Antibody Fv variants against a Verrucomicrobiota cupin

The starting design was an antibody Fv that sat across a patch of loops and strands on a cupin type-2 domain-containing protein from Verrucomicrobiota. All structures and statements about binding here came from computation rather than experiment.

Target sequence: MSFLNLEQLPFVGMSYEFAGEKQGAPFSAYIVTAKPGQGPPLHTHPYVEVAFTLEGCATITVGEETHEVNDGGIVVIPANTPHRFVNTGDATLRQIGIHASPRFIQTNLA

Starting design: VH: QVQLVQSGAEVKKPGASVKVSCKAFGYTFTDNAIHWVRQAPGQGLEWVGWIVPENGLTRYAQKFQGRVTMTRDTSISTAYMELSRLRSDDTAVYYCARLSQELFNALDSWGQGTMVTVSS VL: DIQMTQSPSSVSASVGDRVTIACQASQYVLRFVNWYQQRPGKAPQLLIYKASNLNSGVPSRFSGSGSGTDFTLTINSLQPEDFATYYCQQKYSSTSTFGGGTKLEIK

The two are predicted to dock like this:
Amino acid sequence: MSFLNLEQLPFVGMSYEFAGEKQGAPFSAYIVTAKPGQGPPLHTHPYVEVAFTLEGCATITVGEETHEVNDGGIVVIPANTPHRFVNTGDATLRQIGIHASPRFIQTNLA
Amino acid sequence: QVQLVQSGAEVKKPGASVKVSCKAFGYTFTDNAIHWVRQAPGQGLEWVGWIVPENGLTRYAQKFQGRVTMTRDTSISTAYMELSRLRSDDTAVYYCARLSQELFNALDSWGQGTMVTVSS
Amino acid sequence: DIQMTQSPSSVSASVGDRVTIACQASQYVLRFVNWYQQRPGKAPQLLIYKASNLNSGVPSRFSGSGSGTDFTLTINSLQPEDFATYYCQQKYSSTSTFGGGTKLEIK
Repeated sequence: MSFLNLEQLPFVGMSYEFAGEKQGAPFSAYIVTAKPGQGPPLHTHPYVEVAFTLEGCATITVGEETHEVNDGGIVVIPANTPHRFVNTGDATLRQIGIHASPRFIQTNLA
Repeated sequence: QVQLVQSGAEVKKPGASVKVSCKAFGYTFTDNAIHWVRQAPGQGLEWVGWIVPENGLTRYAQKFQGRVTMTRDTSISTAYMELSRLRSDDTAVYYCARLSQELFNALDSWGQGTMVTVSS
Repeated sequence: DIQMTQSPSSVSASVGDRVTIACQASQYVLRFVNWYQQRPGKAPQLLIYKASNLNSGVPSRFSGSGSGTDFTLTINSLQPEDFATYYCQQKYSSTSTFGGGTKLEIK
């Protein structure tokens, strides 16, 4: 068993990275702490992602749909579906993105 | 403890501009968004927009797009709202208010208000 | 923009009465509705946040409820100091809007 703290995980861009393969878990996760205006570019994964919005306001695009979400918002992102989020609120966005893979795999789109 | 202090009353002619200031005390100015809300005499509250002091990002109500500019000076912990091409129906008390993420993005502290009178 | 429709626009009531103020959002806003009290000549003050949570120092005779589109502020056992105008506010989207206000007059 491992006991971890967020600060021990790699921080990349706006997220702490939990790589499941390094921890013996069958999934990976991003623990997002995004300032107003932050967000990744449009991208895809070869697996399902589920994004849980814990605090704040985000605009999330999945395929052709775009919606604003707040605390408690859950978005299921199918495999190989273009998606992104941006913090369009006035406060810090906290999300957990669960990736259905022990390895994080991402293809950015131009 | 937390206090927002606004600039004094203004009297303007139609077509002019006004710039209202809001100085923050008792907290780290860059930690919290500042909202601007106005209230015409005898009327309700009307949201104008917000600014994020850390990076200057703004959002305005559609009604004010093109006429309002919100800025800040982090060195003196002060937010500003400038409204241009004033009309008589812009006569109102203008409030600044602090967003509290701890209180789920409610406006937990308000300035005393700045009366802006627009008359010909 | 999400419209917030507040009713009634005014109400007269006696000390000790129970008063209920309604607020309806034009779109689903979960529980992201706040309530403010504004006494004459004063700035608004936060009363209730996230539909049902009392701000520090707010008397327990105030309560809020609702989710989705329909929200209620209730004052049990009305007191003379409750003479004020009450506003609801949605803070669900990246923008915000206020209800039209309810003026409470105590007789």

Residues are numbered sequentially along each chain, not by an antibody scheme. The interface centred on D90, an acidic loop residue of the target. Heavy-chain A33, W50, V52 and L99 packed around it, heavy-chain H35 hydrogen-bonded to it, and light-chain K91 formed a salt bridge with it. In CDR-H2, heavy-chain E54 paired with target K35, while heavy-chain V52, N55 and L57 met target P36. In CDR-H3, heavy-chain Q101 reached target E55, A91 and T92. Light-chain F32, Y92 and S94 contacted target D71, N70 and E68, respectively. This design was the first lead, and each later design was built on the current lead and compared with it.

Design 1. Heavy-chain E54F and L99V together came out far behind in the prediction. The glutamate had formed a salt bridge with target K35, and the leucine had rested against target D90. Phenylalanine cannot supply that charge and valine has a shorter reach, but the variant could not be placed reliably on the target, and neither change could be blamed alone. Both were dropped.

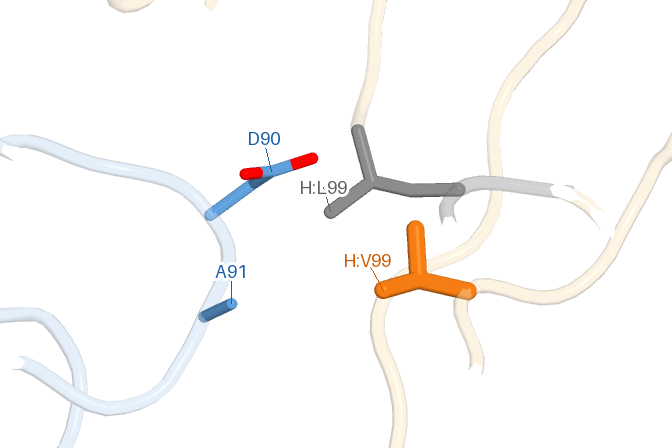
Heavy-chain L99V beside target D90 and A91, with the old side chain in gray, the new one in orange and target residues in blue. These views use one predicted model apiece and draw its polar contacts as dashes; the description keeps to bonds found in a majority of the models.

Design 2. With heavy-chain H35R, in CDR-H1, predicted affinity was lower. The histidine had hydrogen-bonded to target D90. Arginine might seem a natural partner for aspartate, but it is much longer and may not have fitted among the side chains already gathered there. No dependable model of the complex emerged to check that idea, and histidine stayed.

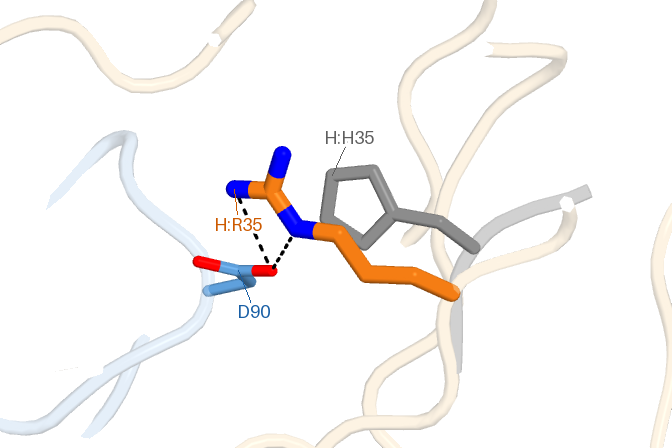
Heavy-chain H35R beside target D90.

Design 3. Light-chain F32R, in CDR-L1, came out far ahead in the prediction. Phenylalanine had lain against target D71 without answering its negative charge. Arginine kept the packing and added a salt bridge, the likely source of the gain. Nearby, light-chain L30 also settled against target D71, while heavy-chain L99 eased away from target D90. This design became the current lead.

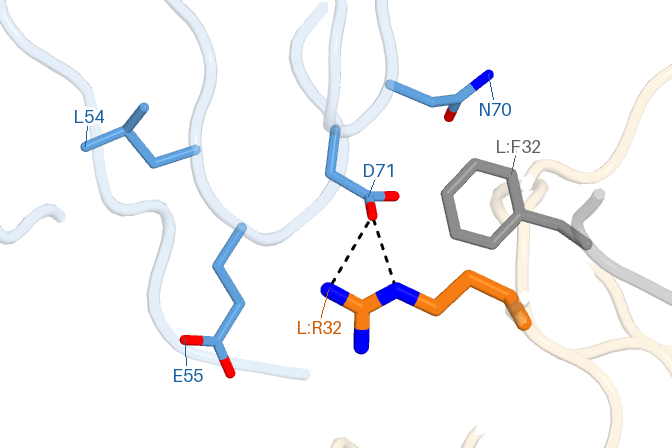
Light-chain F32R with target L54, E55, N70 and D71.

Design 4. Light-chain S93T, in CDR-L3, was predicted to be helpful. Serine had only grazed target E68 and N70, and threonine made similarly faint contact with those two and target C57. Its neighbour, light-chain S94, now packed against that cysteine. The branched threonine may therefore have acted by adjusting the loop more than by touching the target itself. The change was carried forward.

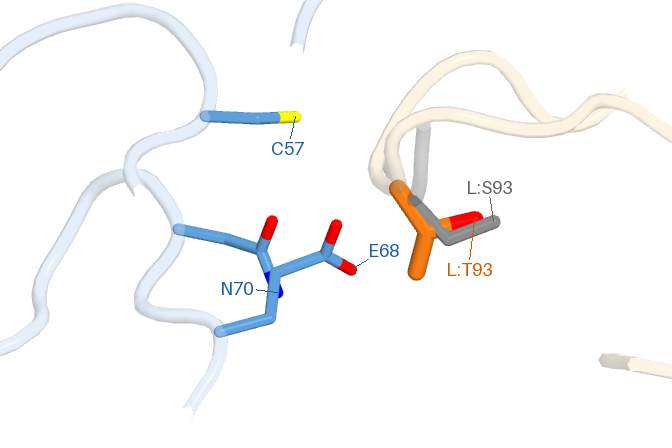
Light-chain S93T near target C57, E68 and N70.

Design 5. Heavy-chain A33S, in CDR-H1, was predicted to be harmless, finishing about level with the current lead. Serine preserved alanine's packing against target D90 and added a hydrogen bond to it, while light-chain S94 lost its packing with target C57. The aspartate already had polar partners, so another may have been worth little. Alanine was retained.

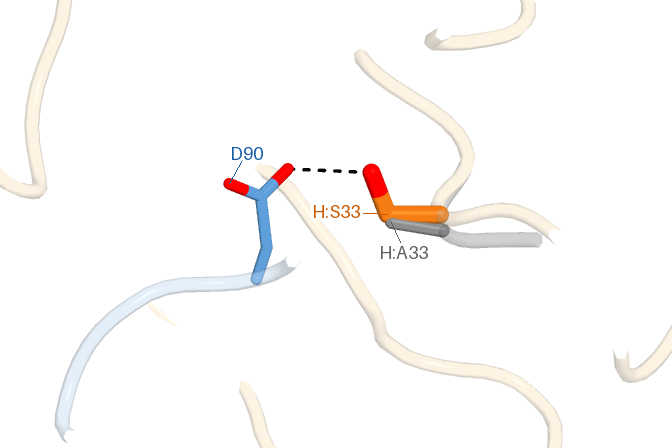
Heavy-chain A33S next to target D90.

Design 6. Light-chain T93I gave a much lower predicted affinity. Where threonine had skimmed the surface, isoleucine pressed against target E68, and light-chain S94 no longer packed with target C57. A larger, purely hydrophobic group beside a carboxylate was plausibly a poor exchange for the small hydroxyl side chains used before. Contacts gained by heavy-chain L99 and Q101 did not compensate, and threonine stayed.

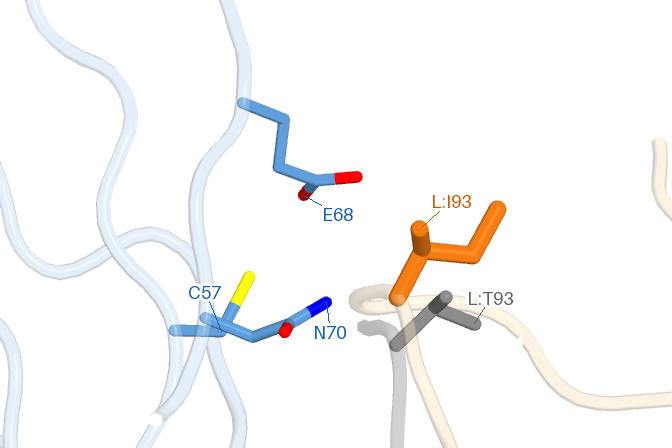
Light-chain T93I near target C57, E68 and N70.

Design 7. Light-chain K91Q, in CDR-L3, came out behind in the prediction. Lysine's salt bridge with target D90 gave way to a marginal contact from the neutral glutamine. With no other contacts gained or lost, the result suggested that this enclosed aspartate benefited from a positive partner at this position. The current lead kept its lysine.

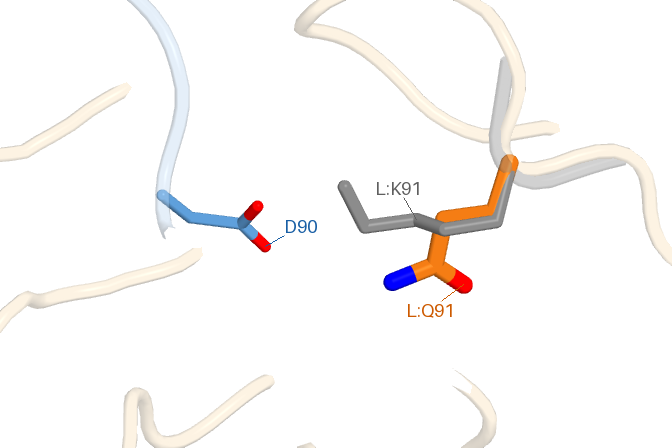
Light-chain K91Q beside target D90.

Design 8. Light-chain Y92N, also in CDR-L3, was predicted to be harmful. Tyrosine had covered target N70 and D71 and hydrogen-bonded to the backbone of the latter. Asparagine offered only a hydrogen bond from its own backbone to target N70, and light-chain L30 and S94 lost their packing too. Although the heavy chain picked up contacts, the aromatic ring appeared to support this whole side of the interface, and it was retained.

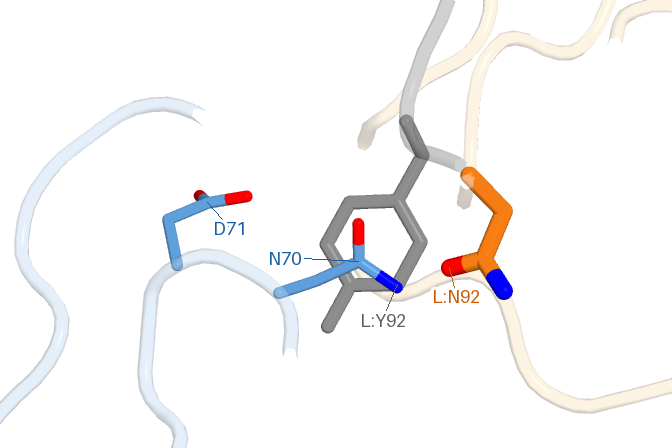
Light-chain Y92N with target N70 and D71.

Design 9. After heavy-chain L99Y, in CDR-H3, predicted affinity was lower. In the current lead, leucine only brushed target D90 and A91. Tyrosine packed against both, and heavy-chain Q101 gained contacts with target E55 and T92. The contacts thus did not explain the result, though a bulky ring may have crowded the aspartate's surroundings. The change was set aside.

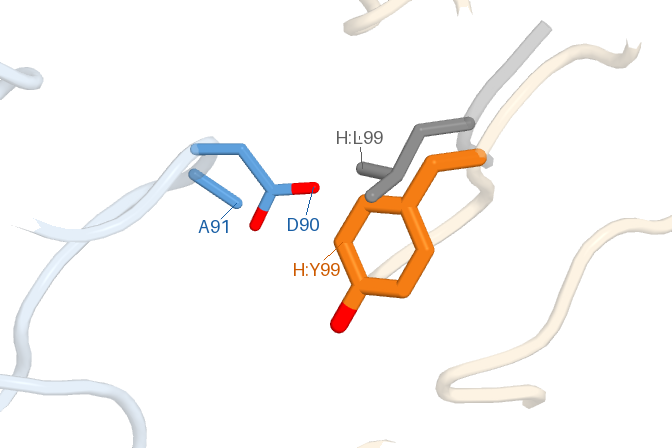
Heavy-chain L99Y beside target D90 and A91.

Design 10. The pair of heavy-chain L57I and Q101E came out ahead in the prediction. In CDR-H2, leucine's packing against target P36 faded to light contact between isoleucine and target P36 and G37. In CDR-H3, glutamate kept glutamine's packing with target A91 and its hydrogen bond to target T92, and added a bond to that threonine's backbone. A carboxylate is a good acceptor for backbone NH groups, which offered a possible explanation, but neither change was tested alone. Both entered the current lead.

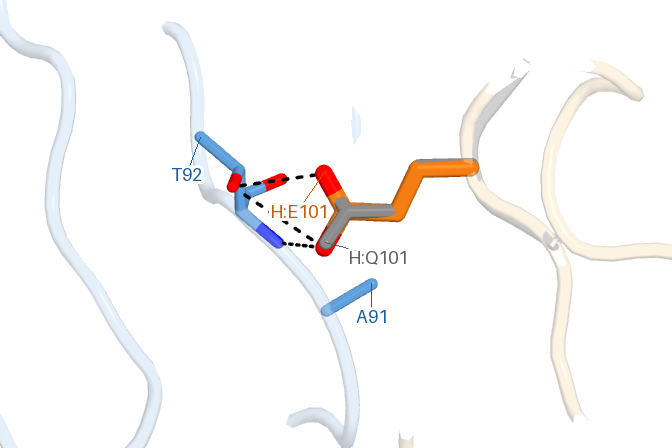
Heavy-chain Q101E with target A91 and T92.

Design 11. Heavy-chain L99K was predicted to be very harmful. Lysine packed against target D90, which leucine had scarcely reached, but formed no salt bridge with it. Since light-chain K91 already paired with that aspartate, the new charge may have been partly buried without a partner of its own. As with tyrosine, closer contact from this position brought no predicted benefit, and leucine stayed.

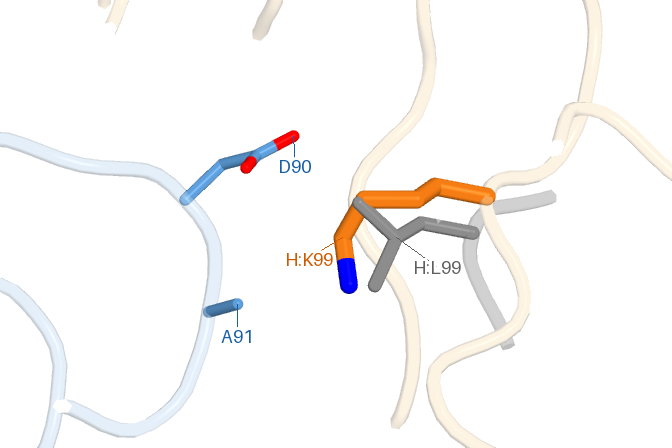
Heavy-chain L99K beside target D90 and A91.

Design 12. Heavy-chain L99G combined with heavy-chain D108G came out behind in the prediction. Glycine gave up leucine's slight contact with target D90 and A91, while position 108 had no consistent contact before or after. Heavy-chain E101, however, lost its packing with target A91 and its bond to the backbone of target T92. Two glycines may have loosened CDR-H3, although their separate effects were unknown. Neither was kept.

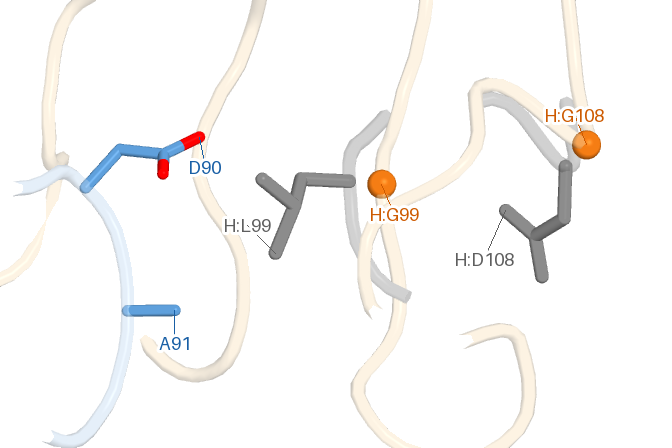
Heavy-chain L99G and D108G, shown with target D90 and A91.

Design 13. Light-chain S94H, in CDR-L3, left predicted affinity about the same. Serine had packed with target C57 and hydrogen-bonded to target E68. Histidine spread over target C57, A58, E68 and T88, bonding to the threonine instead. Heavy-chain R59 gained a salt bridge with target E68 and the backbone of light-chain Y92 bonded to target N70, but heavy-chain E54 lost its salt bridge with target K35. Gains and losses apparently cancelled, and serine remained.

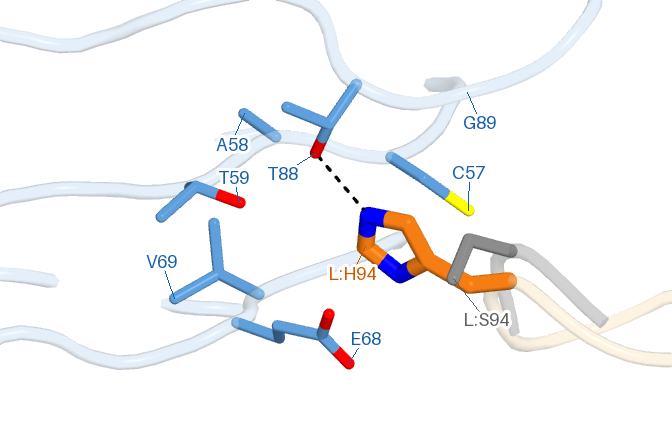
Light-chain S94H among target residues including C57, A58, E68 and T88.

Design 14. Heavy-chain H35F lowered predicted affinity. Phenylalanine still touched target D90 but could not replace histidine's hydrogen bond, and added packing between heavy-chain E54 and target K35 did not make up the difference. Taken with the arginine variant, this suggested that the position needed both compact size and a hydrogen-bond donor. Histidine was retained.

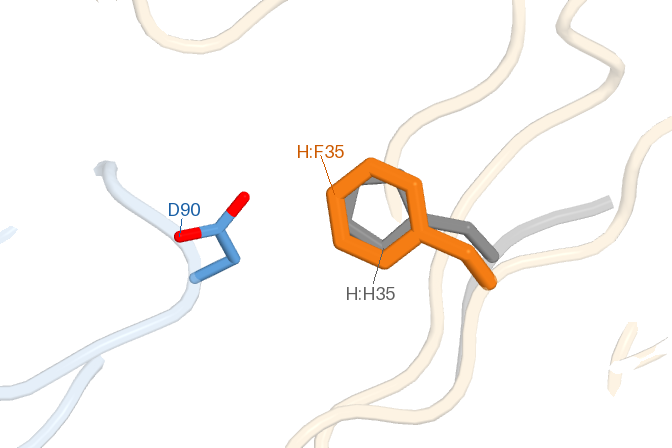
Heavy-chain H35F next to target D90.

Design 15. Heavy-chain R59T and N105Y were jointly predicted to be harmful. In CDR-H2, threonine lay at the fringe of target T88, much as arginine had. In CDR-H3, tyrosine turned asparagine's glancing contact with target A91 into packing. These contacts gave no clear reason for the decline, nor any way to divide it between the changes. Both were dropped.

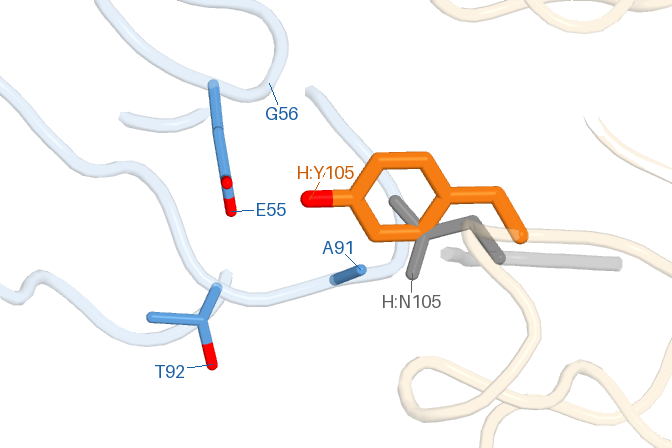
Heavy-chain N105Y with target E55, G56, A91 and T92.

Design 16. Light-chain S94Y came out behind in the prediction. Tyrosine lay against target C57 and E68 but lost serine's hydrogen bond to the glutamate, while the backbone of light-chain Y92 gained one to target N70. Histidine had been tolerated here while making a substitute bond, so the lack of a bond from this residue may have mattered more than size alone. The current lead stood.

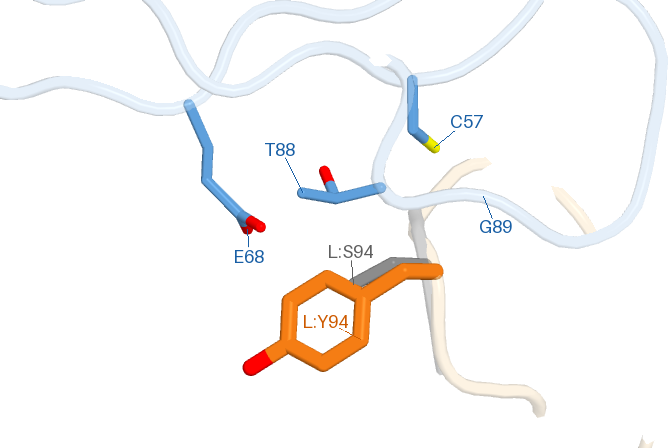
Light-chain S94Y near target C57, E68, T88 and G89.

The best design overall was design 10, which carried light-chain F32R and S93T with heavy-chain L57I and Q101E. It came out far ahead of the starting design in the prediction, and its interface was modelled with confidence.

Final design: VH: QVQLVQSGAEVKKPGASVKVSCKAFGYTFTDNAIHWVRQAPGQGLEWVGWIVPENGITRYAQKFQGRVTMTRDTSISTAYMELSRLRSDDTAVYYCARLSEELFNALDSWGQGTMVTVSS VL: DIQMTQSPSSVSASVGDRVTIACQASQYVLRRVNWYQQRPGKAPQLLIYKASNLNSGVPSRFSGSGSGTDFTLTINSLQPEDFATYYCQQKYTSTSTFGGGTKLEIK

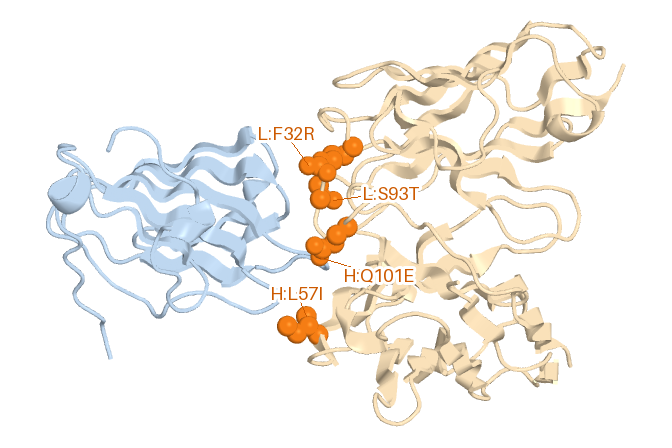
The whole final complex, with the target in pale blue, the binder in pale orange and the side chains that differ from the start as orange spheres.

The predictions favored a binder that gave each of two target aspartates a well-placed positive partner: light-chain K91 for target D90, and light-chain R32 for target D71. Around target D90 they also favored a compact hydrogen-bond donor, heavy-chain H35, set among the packing residues heavy-chain A33, W50 and V52, the last two of which were never varied. Along the target's E68 to D71 stretch they preferred aromatic light-chain Y92, threonine at light-chain 93, and a hydrogen-bonding serine or histidine at light-chain 94. Heavy-chain E54 and N55 held the target's K35 and P36 loop, and heavy-chain E101 bonded to target T92, though the evidence for both glutamates came only from paired changes.

The predictions disfavored isoleucine at light-chain 93, tyrosine at light-chain 94, and extra positive charge or aromatic bulk near target D90 from heavy-chain 35 or 99. Every design that replaced heavy-chain L99, alone or in a pair, fell behind. On this surface, matched charges and well-placed hydrogen bonds were a better guide to predicted affinity than added contact alone.